Biochemist: This site mixes exposed hydrophobic side chains with charges and hydroxyls, so a binder has to cover the greasy parts without stranding the polar ones. The target is a Succinatimonas anti-sigma factor antagonist, and the binder an antibody Fv, numbered sequentially along each chain.

Target: MKITPENFEKYTILTVEGRVDATTAETFYTQTAEFLEKDNKPLLLDFSNLEYISSAGLRSVLKIAKNCQTKHLFFACFALQKPVADVFKFSGFNTIIKIFADKDSAIASLTC

Starting Fv: VH: EVQLVQSGAEVKKPGESLKISCKGSGYTFTDYFLHWVRQAPGQRLEWMGSIIPDFGVAAYNQKFKDRFVFSLDTSVSTAYLQISSLKAEDTAVYYCARSYDDYFDYWGQGTTVTVSS VL: DIQMTQSPSSVSASVGDRVTITCSASQGKSFILNWYQQKPGKAPKLLIYHTNKLQSGVPSRFSGSGSGTDFTLTISSLQPEDFATYYCQYLYAGIFTFGGGTKLEIK

Co-folded model of the target and the binder:
């Protein structure tokens, strides 16, 4: 699992690559929490290279979403590959996590 | 010690409702997904769906979208399966199980439900 | 929905025999496959998780292997207490699917 940050003036994009499972979910959570604490800006997760997410990974996404909600910060995921998108849809996560088809759609939603 | 303890056996008539409980102990209840699994007499295990304790978000196997409702009370570390409008084909053993990383490491003892006229 | 084909549906074997059970999923690129043992009147018990990882307290005569859509549970030397029905469980796209089961009987 690899996380690559892009820090913009009004938001942060984190690109997540590989797998988020029980062995990586805590690292995923702690690294994203550090960006939220440091910059206190809207957070977008680029999942275009995320190949797999387990229940442990889903819980980490929920914890991140809860942190953003508490701080009144926009949070969304975008560009999910179909297997991962199906996990979010079937688990009901798409009803509590904002999910966009691509980066441009996610960024556009920040101004609405 | 991790335990999942389910409510006792039920004998019901068609059209009635029931609610099965599953109480977790020996672990942090909200850290784990809670699953329901059905096994009709002589049949395979069937995954019915899951519920996320923190948000109460339930996901149902398509086969079990109607008449089956998952709920929970995190203050007493208990999950519930409610079945309404019972049918004879609902006769089965119902199990709860937990998962952290997509395997069911602890199971309840099962609740036998018999639906007959 | 994912279809699981578990074979054989039943097997008769003697104590000390090597037993192999297979599961095949109808589709999927990302797999979690687990194996459970169920004795009559009892809840299932986890044996193998994530294809090949042995659950704590499970004897080392149980092993799992496989990749893609094809998976195997092996009992290297059958013991009297291994009479049970064995189920694979496949996870794809958030949906769990159990195989049809393999009933293991003594000759």
């Amino acid at each position: 699992m690899k996380i690559t940050p892009e820090n913009f003036e009004k938001y942060t994009i984190l690109t997540v690559e590989g797998r988020v499972d029980a062995t990586t979910a805590e690292t995923f959570y702690t690294q994203t929490a550090e960006f939220l604490e440091k910059d206190n800006k809207p957070l977008l997760l680029d999942f275009s290279n995320l190949e797999y997410i387990s229940s442990a990974g889903l819980r980490s996404v929920l914890k991140i979403a809860k942190n953003c909600q508490t701080k009144h910060l926009f949070f969304a995921c975008f560009a999910l590959q179909k297997p991962v998108a199906d996990v979010f849809k079937f688990s009901g996560f798409n009803t509590i996590i904002k999910i966009f088809a691509d980066k441009d759609s996610a960024i556009a939603s920040l101004t609405c | 010690e991790v335990q999942l303890v389910q409510s006792g056996a039920e004998v019901k008539k068609p059209g009635e409702s029931l609610k099965i409980s599953c109480k977790g102990s020996g672990y942090t209840f909200t850290d784990y997904f809670l699953h329901w699994v059905r096994q009709a007499p002589g049949q395979r295990l069937e995954w019915m769906g899951s519920i996320i304790p923190d948000f109460g978000v339930a996901a149902y196997n398509q086969k079990f979208k109607d008449r089956f409702v998952f709920s929970l009370d995190t203050s007493v570390s208990t999950a519930y399966l409610q079945i309404s409008s019972l049918k004879a084909e609902d006769t089965a053993v119902y199990y709860c199980a937990r998962s952290y990383d997509d395997y069911f490491d602890y199971w309840g003892q099962g609740t036998t439900v018999t639906v007959s006229s | 929905d994912i279809q699981m084909t578990q074979s054989p549906s039943s097997v008769s074997a003697s104590v000390g025999d090597r037993v192999t059970i297979t599961c095949s999923a109808s589709q999927g690129k990302s797999f979690i496959l687990n194996w459970y043992q169920q004795k009559p009147g009892k809840a299932p018990k986890l044996l193998i998780y994530h294809t090949n990882k042995l659950q704590s307290g499970v004897p080392s005569r149980f092993s799992g292997s496989g990749s893609g859509t094809d998976f195997t549970l092996t009992i290297s030397s059958l013991q009297p207490e291994d009479f049970a029905t064995y189920y694979c469980q496949y996870l794809y796209a958030g949906i769990f699917t159990f195989g049809g089961g393999t009933k293991l009987e003594i000759k």

Structural biologist: The structures, and every gain, loss or tie, are computational estimates rather than measurements. Each step is compared with the baseline, the best design so far.

Biochemist: Could VL S30N, in CDR-L1, tighten the hold on the target?

Structural biologist: No, the predicted hold stays similar. Ser30 has no steady contact, and asparagine only grazes the target's Arg19, Glu51 and Tyr52.

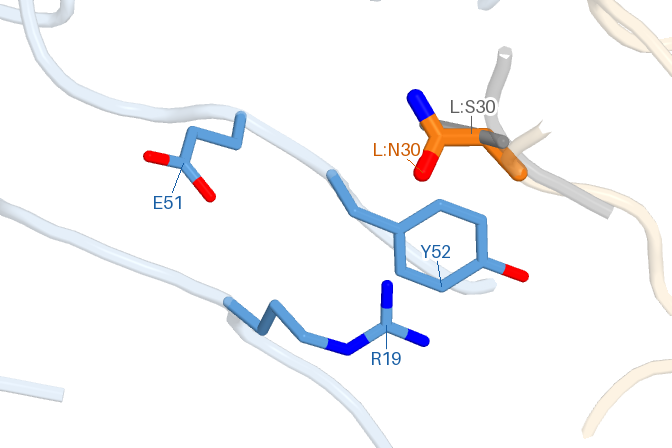
VL S30N near target Arg19, Glu51 and Tyr52, with the old side chain gray, the new orange and target residues blue. Here and below, any dashes link polar atoms that lie close in one sampled model; the text follows the consensus of the predictions, so the two can differ.

Biochemist: How does affinity change with VL S30T?

Structural biologist: Predicted affinity holds steady. Threonine, like serine, finds no lasting partner, so we keep Ser30.

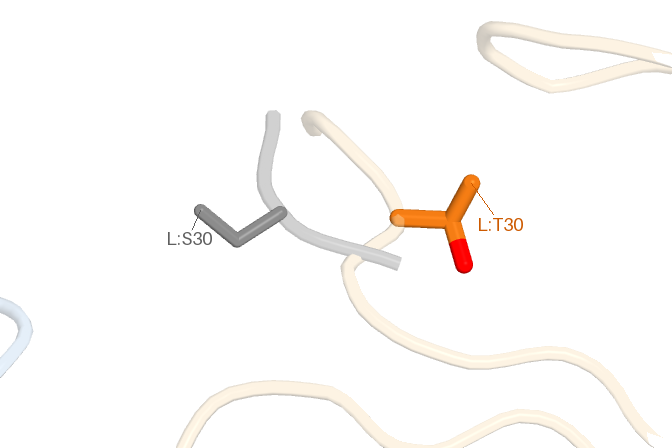
VL S30T, with the old binder overlaid on the new pose and no target residue close enough to draw.

Biochemist: Does VH Y100N, in CDR-H3, bind more or less avidly?

Structural biologist: Less avidly, by prediction. Tyr100 rests against the target's Ala22, Ala56 and Arg59, with backbone hydrogen bonds to the last two. Asparagine retains only the bond to Ala56, and is probably too small and polar to replace the ring's packing.

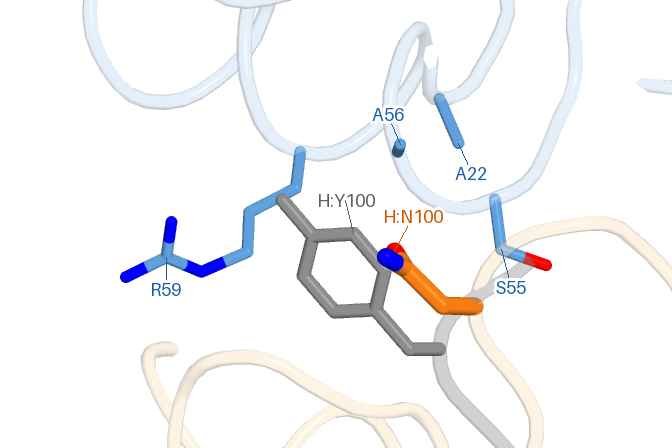
VH Y100N with target Ala22, Ser55, Ala56 and Arg59.

Biochemist: Could VL G94A/F96Y, in CDR-L3, give a tighter hold?

Structural biologist: Yes, a tighter predicted hold, and this becomes the baseline. Gly94 only skims the target's Val87 and Phe90, whereas alanine packs against both and Ser91. Tyr96 brushes target Ser55, where phenylalanine had no steady contact. A methyl filling a hydrophobic gap is plausible, but neither substitution is tested alone.

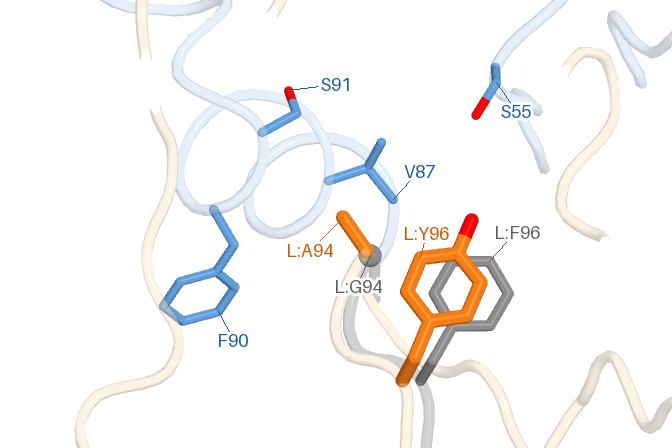
VL G94A/F96Y with target Ser55, Val87, Phe90 and Ser91.

Biochemist: What does VH Y32F, in CDR-H1, do to affinity?

Structural biologist: Predicted affinity is level. Either ring just grazes target Arg59, so the hydroxyl seems dispensable. VH Tyr100 gains packing on target Ala22, while VH Phe33 loses it on Arg59.

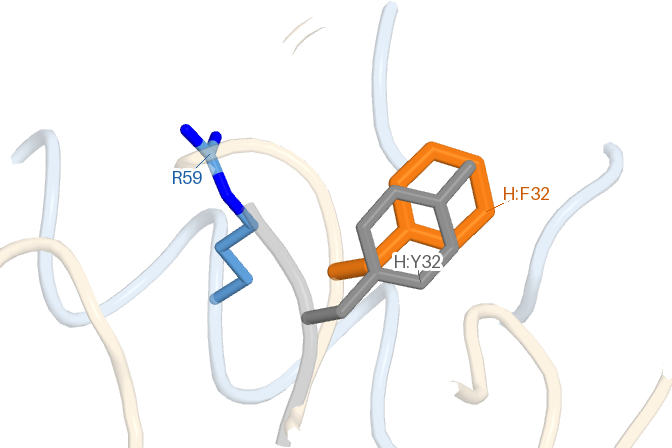
VH Y32F beside target Arg59.

Biochemist: Is VH Y32L more or less avid than the baseline?

Structural biologist: About equally avid in the model. Leucine packs against target Arg59, and VH Asp101 and Asp102 gain backbone hydrogen bonds to target Ser55, but VH Tyr100 lets go of Ala56. These changes may cancel, and Tyr32 stays.

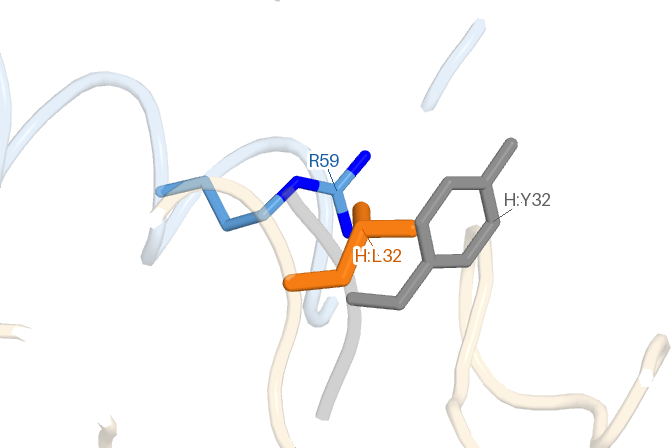
VH Y32L beside target Arg59.

Biochemist: Could VL I32V, in CDR-L1, strengthen the grip?

Structural biologist: No, the computed grip is similar. Both branched side chains make only glancing contact with target Tyr52, though VH Phe33 loses its packing on Arg59.

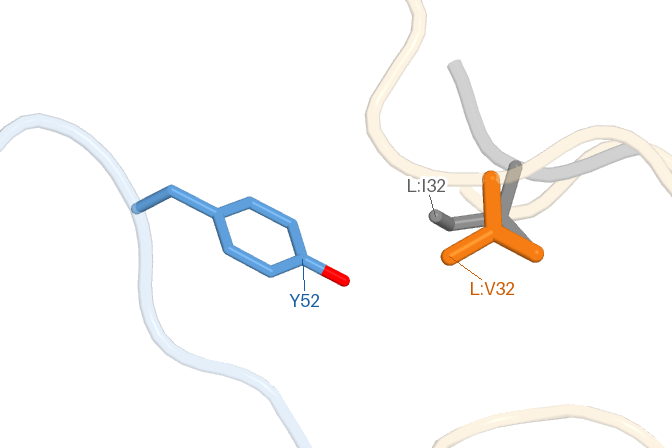
VL I32V beside target Tyr52.

Biochemist: Describe the change in affinity with VL I32A.

Structural biologist: Predicted affinity rises, giving a new baseline. Alanine gives up the faint touch on target Tyr52, but neighboring VL Phe31 now packs against the target's Pro83 and Val87. VH Tyr100 also gains Ala22, while VH Phe33 loses Arg59. I infer that alanine leaves the loop room to settle, whereas valine is still too bulky.

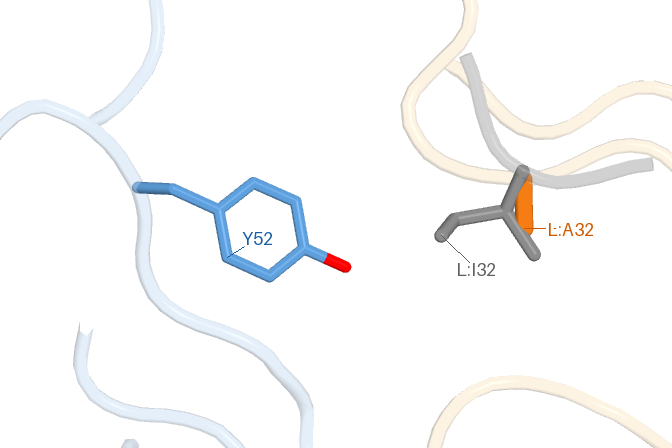
VL I32A beside target Tyr52.

Biochemist: Does VH I52V, in CDR-H2, bind more or less avidly?

Structural biologist: Much the same, by prediction. Valine keeps isoleucine's contact with target Phe93 and adds Leu62. Either aliphatic side chain appears to suit this hydrophobic patch, and Ile52 stays.

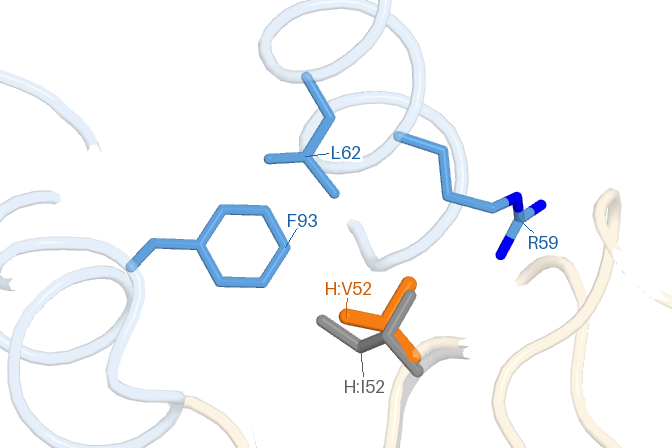
VH I52V with target Arg59, Leu62 and Phe93.

Biochemist: Could VH D54E/F55Y, in the same loop, tighten the hold?

Structural biologist: No, the predicted hold is looser. Glutamate preserves aspartate's salt bridge to target Lys66. Phe55 lies against the target's Leu62 and Lys66, and tyrosine trades Lys66 for Ile96. Farther off, VL Tyr92 loses its hydrogen bond and packing with target Asp86. That loss may matter, but I cannot blame either substitution alone.

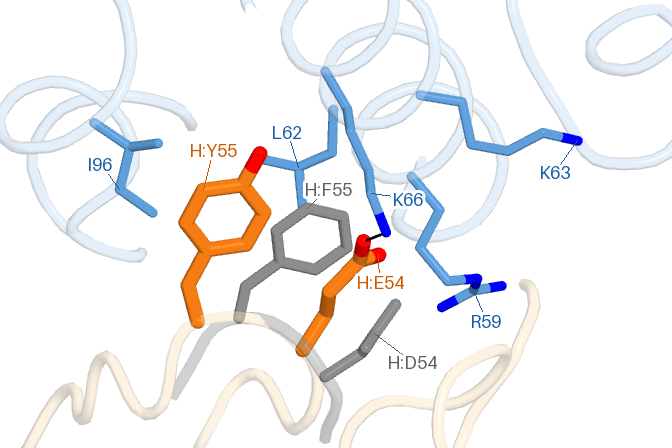
VH D54E/F55Y with target Arg59, Leu62, Lys63, Lys66 and Ile96.

Biochemist: What happens to affinity with VL Y92R/A93V, in CDR-L3?

Structural biologist: Predicted affinity falls. Tyr92 packs against and hydrogen-bonds to target Asp86, while arginine, despite its complementary charge, finds no steady partner. Valine merely repeats alanine's contacts with the target's Asp86, Val87 and Phe90. VH Tyr100, VH Asp102 and VL Phe31 also lose contacts, suggesting that the pair disturbs the wider fit.

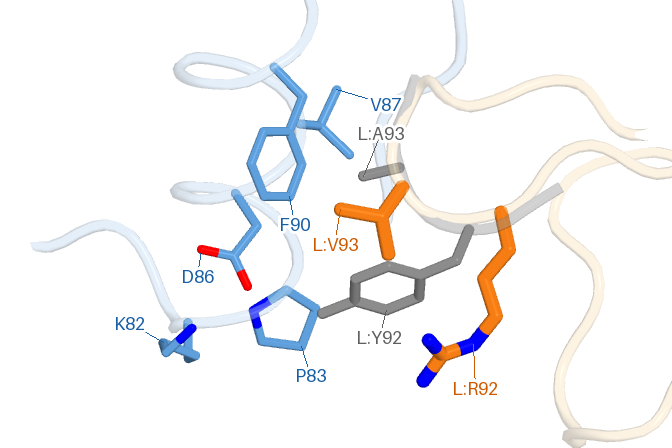
VL Y92R/A93V with target Lys82, Pro83, Asp86, Val87 and Phe90.

Biochemist: Is VH Y100W with VL F31V more or less avid?

Structural biologist: Less avid in the model. Tryptophan leaves the target's Ala22 and Ala56 to pack on Arg59, with backbone hydrogen bonds to Ser55 and Arg59. Valine keeps Phe31's contact with target Tyr52 but drops Pro83 and Val87. VL Tyr92 and Ala93 lose contacts too, and new packing by VH Asp54 and Asp101 apparently cannot compensate. Either size change could be responsible.

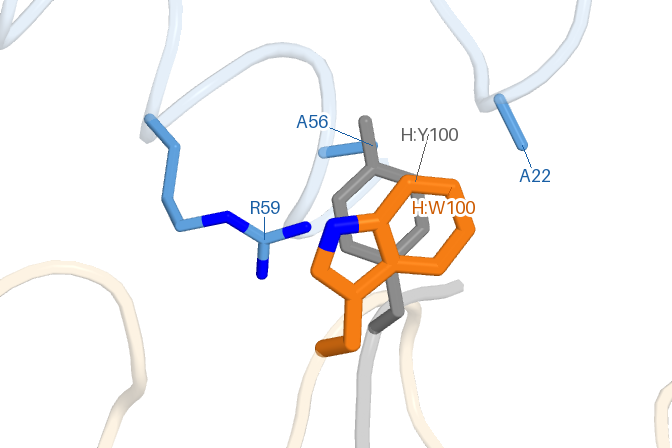
VH Y100W with target Ala22, Ala56 and Arg59.

Biochemist: Could VH P53L/Y100L give a firmer grip?

Structural biologist: No, a weaker computed grip. Position 53, in CDR-H2, has no steady contact either way. Leu100 keeps the backbone bond to target Ala56 but sheds the packing on Ala22 and Ala56, and VL Ala94 loses target Phe90. This echoes asparagine, though removing proline could also alter its loop.

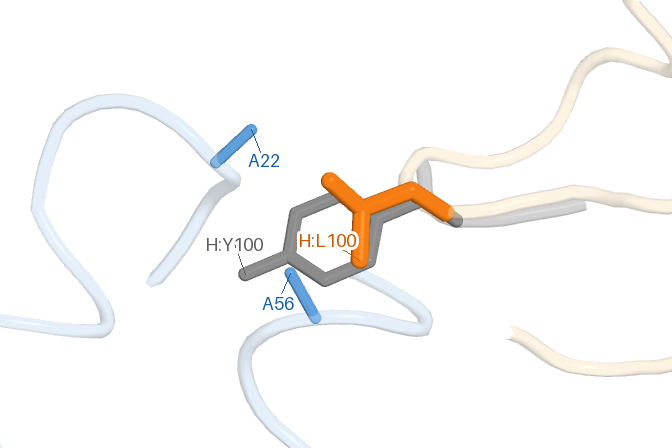
VH Y100L with target Ala22 and Ala56.

Biochemist: How does affinity respond to VH F55Y/S99D?

Structural biologist: Predicted affinity rises, and the pair enters the baseline. Tyr55 keeps the target's Leu62 and Lys66 and adds Ile96. In CDR-H3, Asp99 hydrogen-bonds to target Ser55, where serine had no steady contact. VH Tyr32 and Phe33 gain packing on Arg59, and VH Ile52 on Ile96. Against that, VH Asp31 loses a salt bridge to Arg59, and VH Tyr100 loses its Ala22 packing and Ala56 bond. A carboxylate suits a serine hydroxyl, but the credit belongs to the pair, especially as F55Y fared worse alongside D54E.

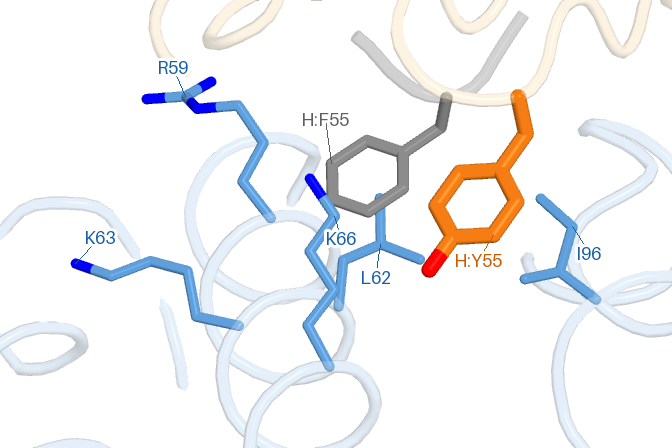
VH F55Y with target Arg59, Leu62, Lys63, Lys66 and Ile96.

Biochemist: Does VH D54E with VL S30Y bind more or less avidly?

Structural biologist: About equally, by prediction. Glutamate keeps the salt bridge to target Lys66, although both it and VH Tyr55 stop packing on that lysine. Tyr30, like serine, makes no steady contact. The baseline stands.

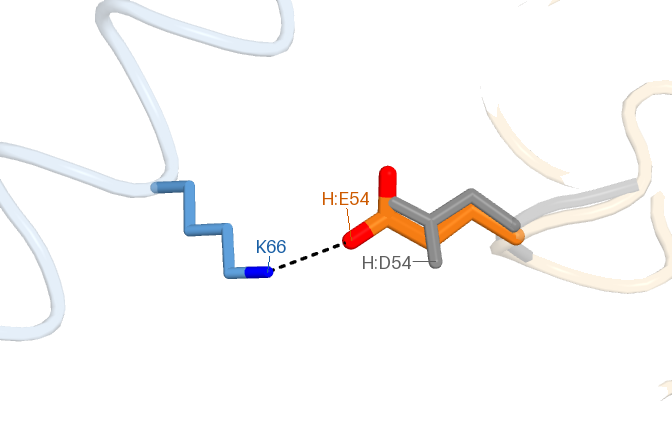
VH D54E beside target Lys66.

Biochemist: Could VL S30Y/L91V tighten the hold?

Structural biologist: No, the predicted hold stays similar. Neither position, in CDR-L1 or CDR-L3, engages the target steadily before or after. VH Phe33 gains target Leu62 and VL Ala94 gains Val87, while VL Ala93 loses Val87 and VL Tyr92 its bond to Asp86. So that bond can go without a net penalty.

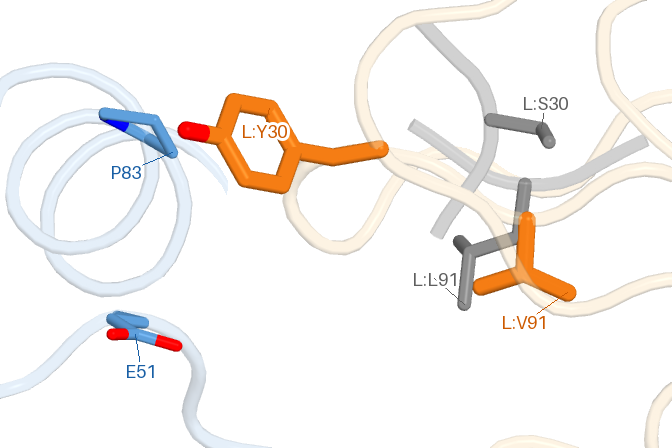
VL S30Y/L91V with target Glu51 and Pro83.

Biochemist: Which design comes out best overall?

Structural biologist: The one carrying VH F55Y/S99D and VL I32A/G94A/F96Y. It is predicted to bind far better than the start, with a confidently modelled interface.

Final Fv: VH: EVQLVQSGAEVKKPGESLKISCKGSGYTFTDYFLHWVRQAPGQRLEWMGSIIPDYGVAAYNQKFKDRFVFSLDTSVSTAYLQISSLKAEDTAVYYCARDYDDYFDYWGQGTTVTVSS VL: DIQMTQSPSSVSASVGDRVTITCSASQGKSFALNWYQQKPGKAPKLLIYHTNKLQSGVPSRFSGSGSGTDFTLTISSLQPEDFATYYCQYLYAAIYTFGGGTKLEIK

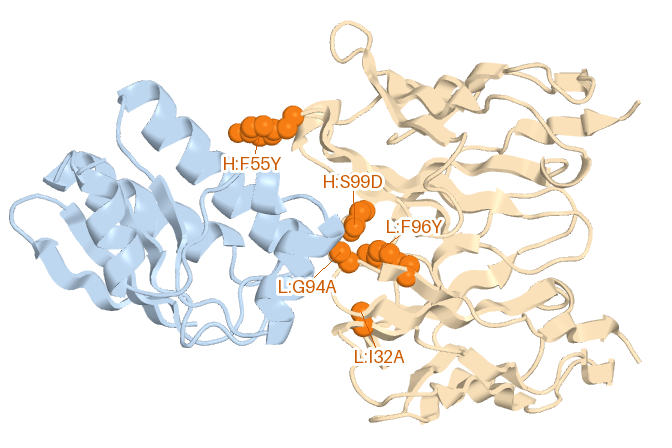
The final complex, target pale blue and binder pale orange, with side chains changed from the start as orange spheres.

Biochemist: What does this target want from a binder?

Structural biologist: The predictions favor close hydrophobic cover with well-placed polar partners. In VL, Phe31 spans the target's Tyr52, Pro83 and Val87, apparently helped by a small residue at 32. Compact Ala93 and Ala94, with Ile95, surround target Phe90, and Tyr92 bonds to Asp86.

In VH, aromatic Tyr32 and Phe33 lie against target Arg59, while Ile52, Tyr55 and Val57 cover the patch formed by Leu62, Phe93 and Ile96. An acid at VH 54 pairs with target Lys66, and VH Asp99, Asp101 and Asp102 hydrogen-bond around the target's Ala22, Tyr52, Ser54 and Ser55.

The models also favor keeping VH Tyr100, since every variant replacing it fares worse, though only asparagine is tested alone and the final design retains just its backbone bond to Arg59. They discourage the combinations that shrink VL Phe31 or put arginine at VL 92, and show little to gain at VL 30.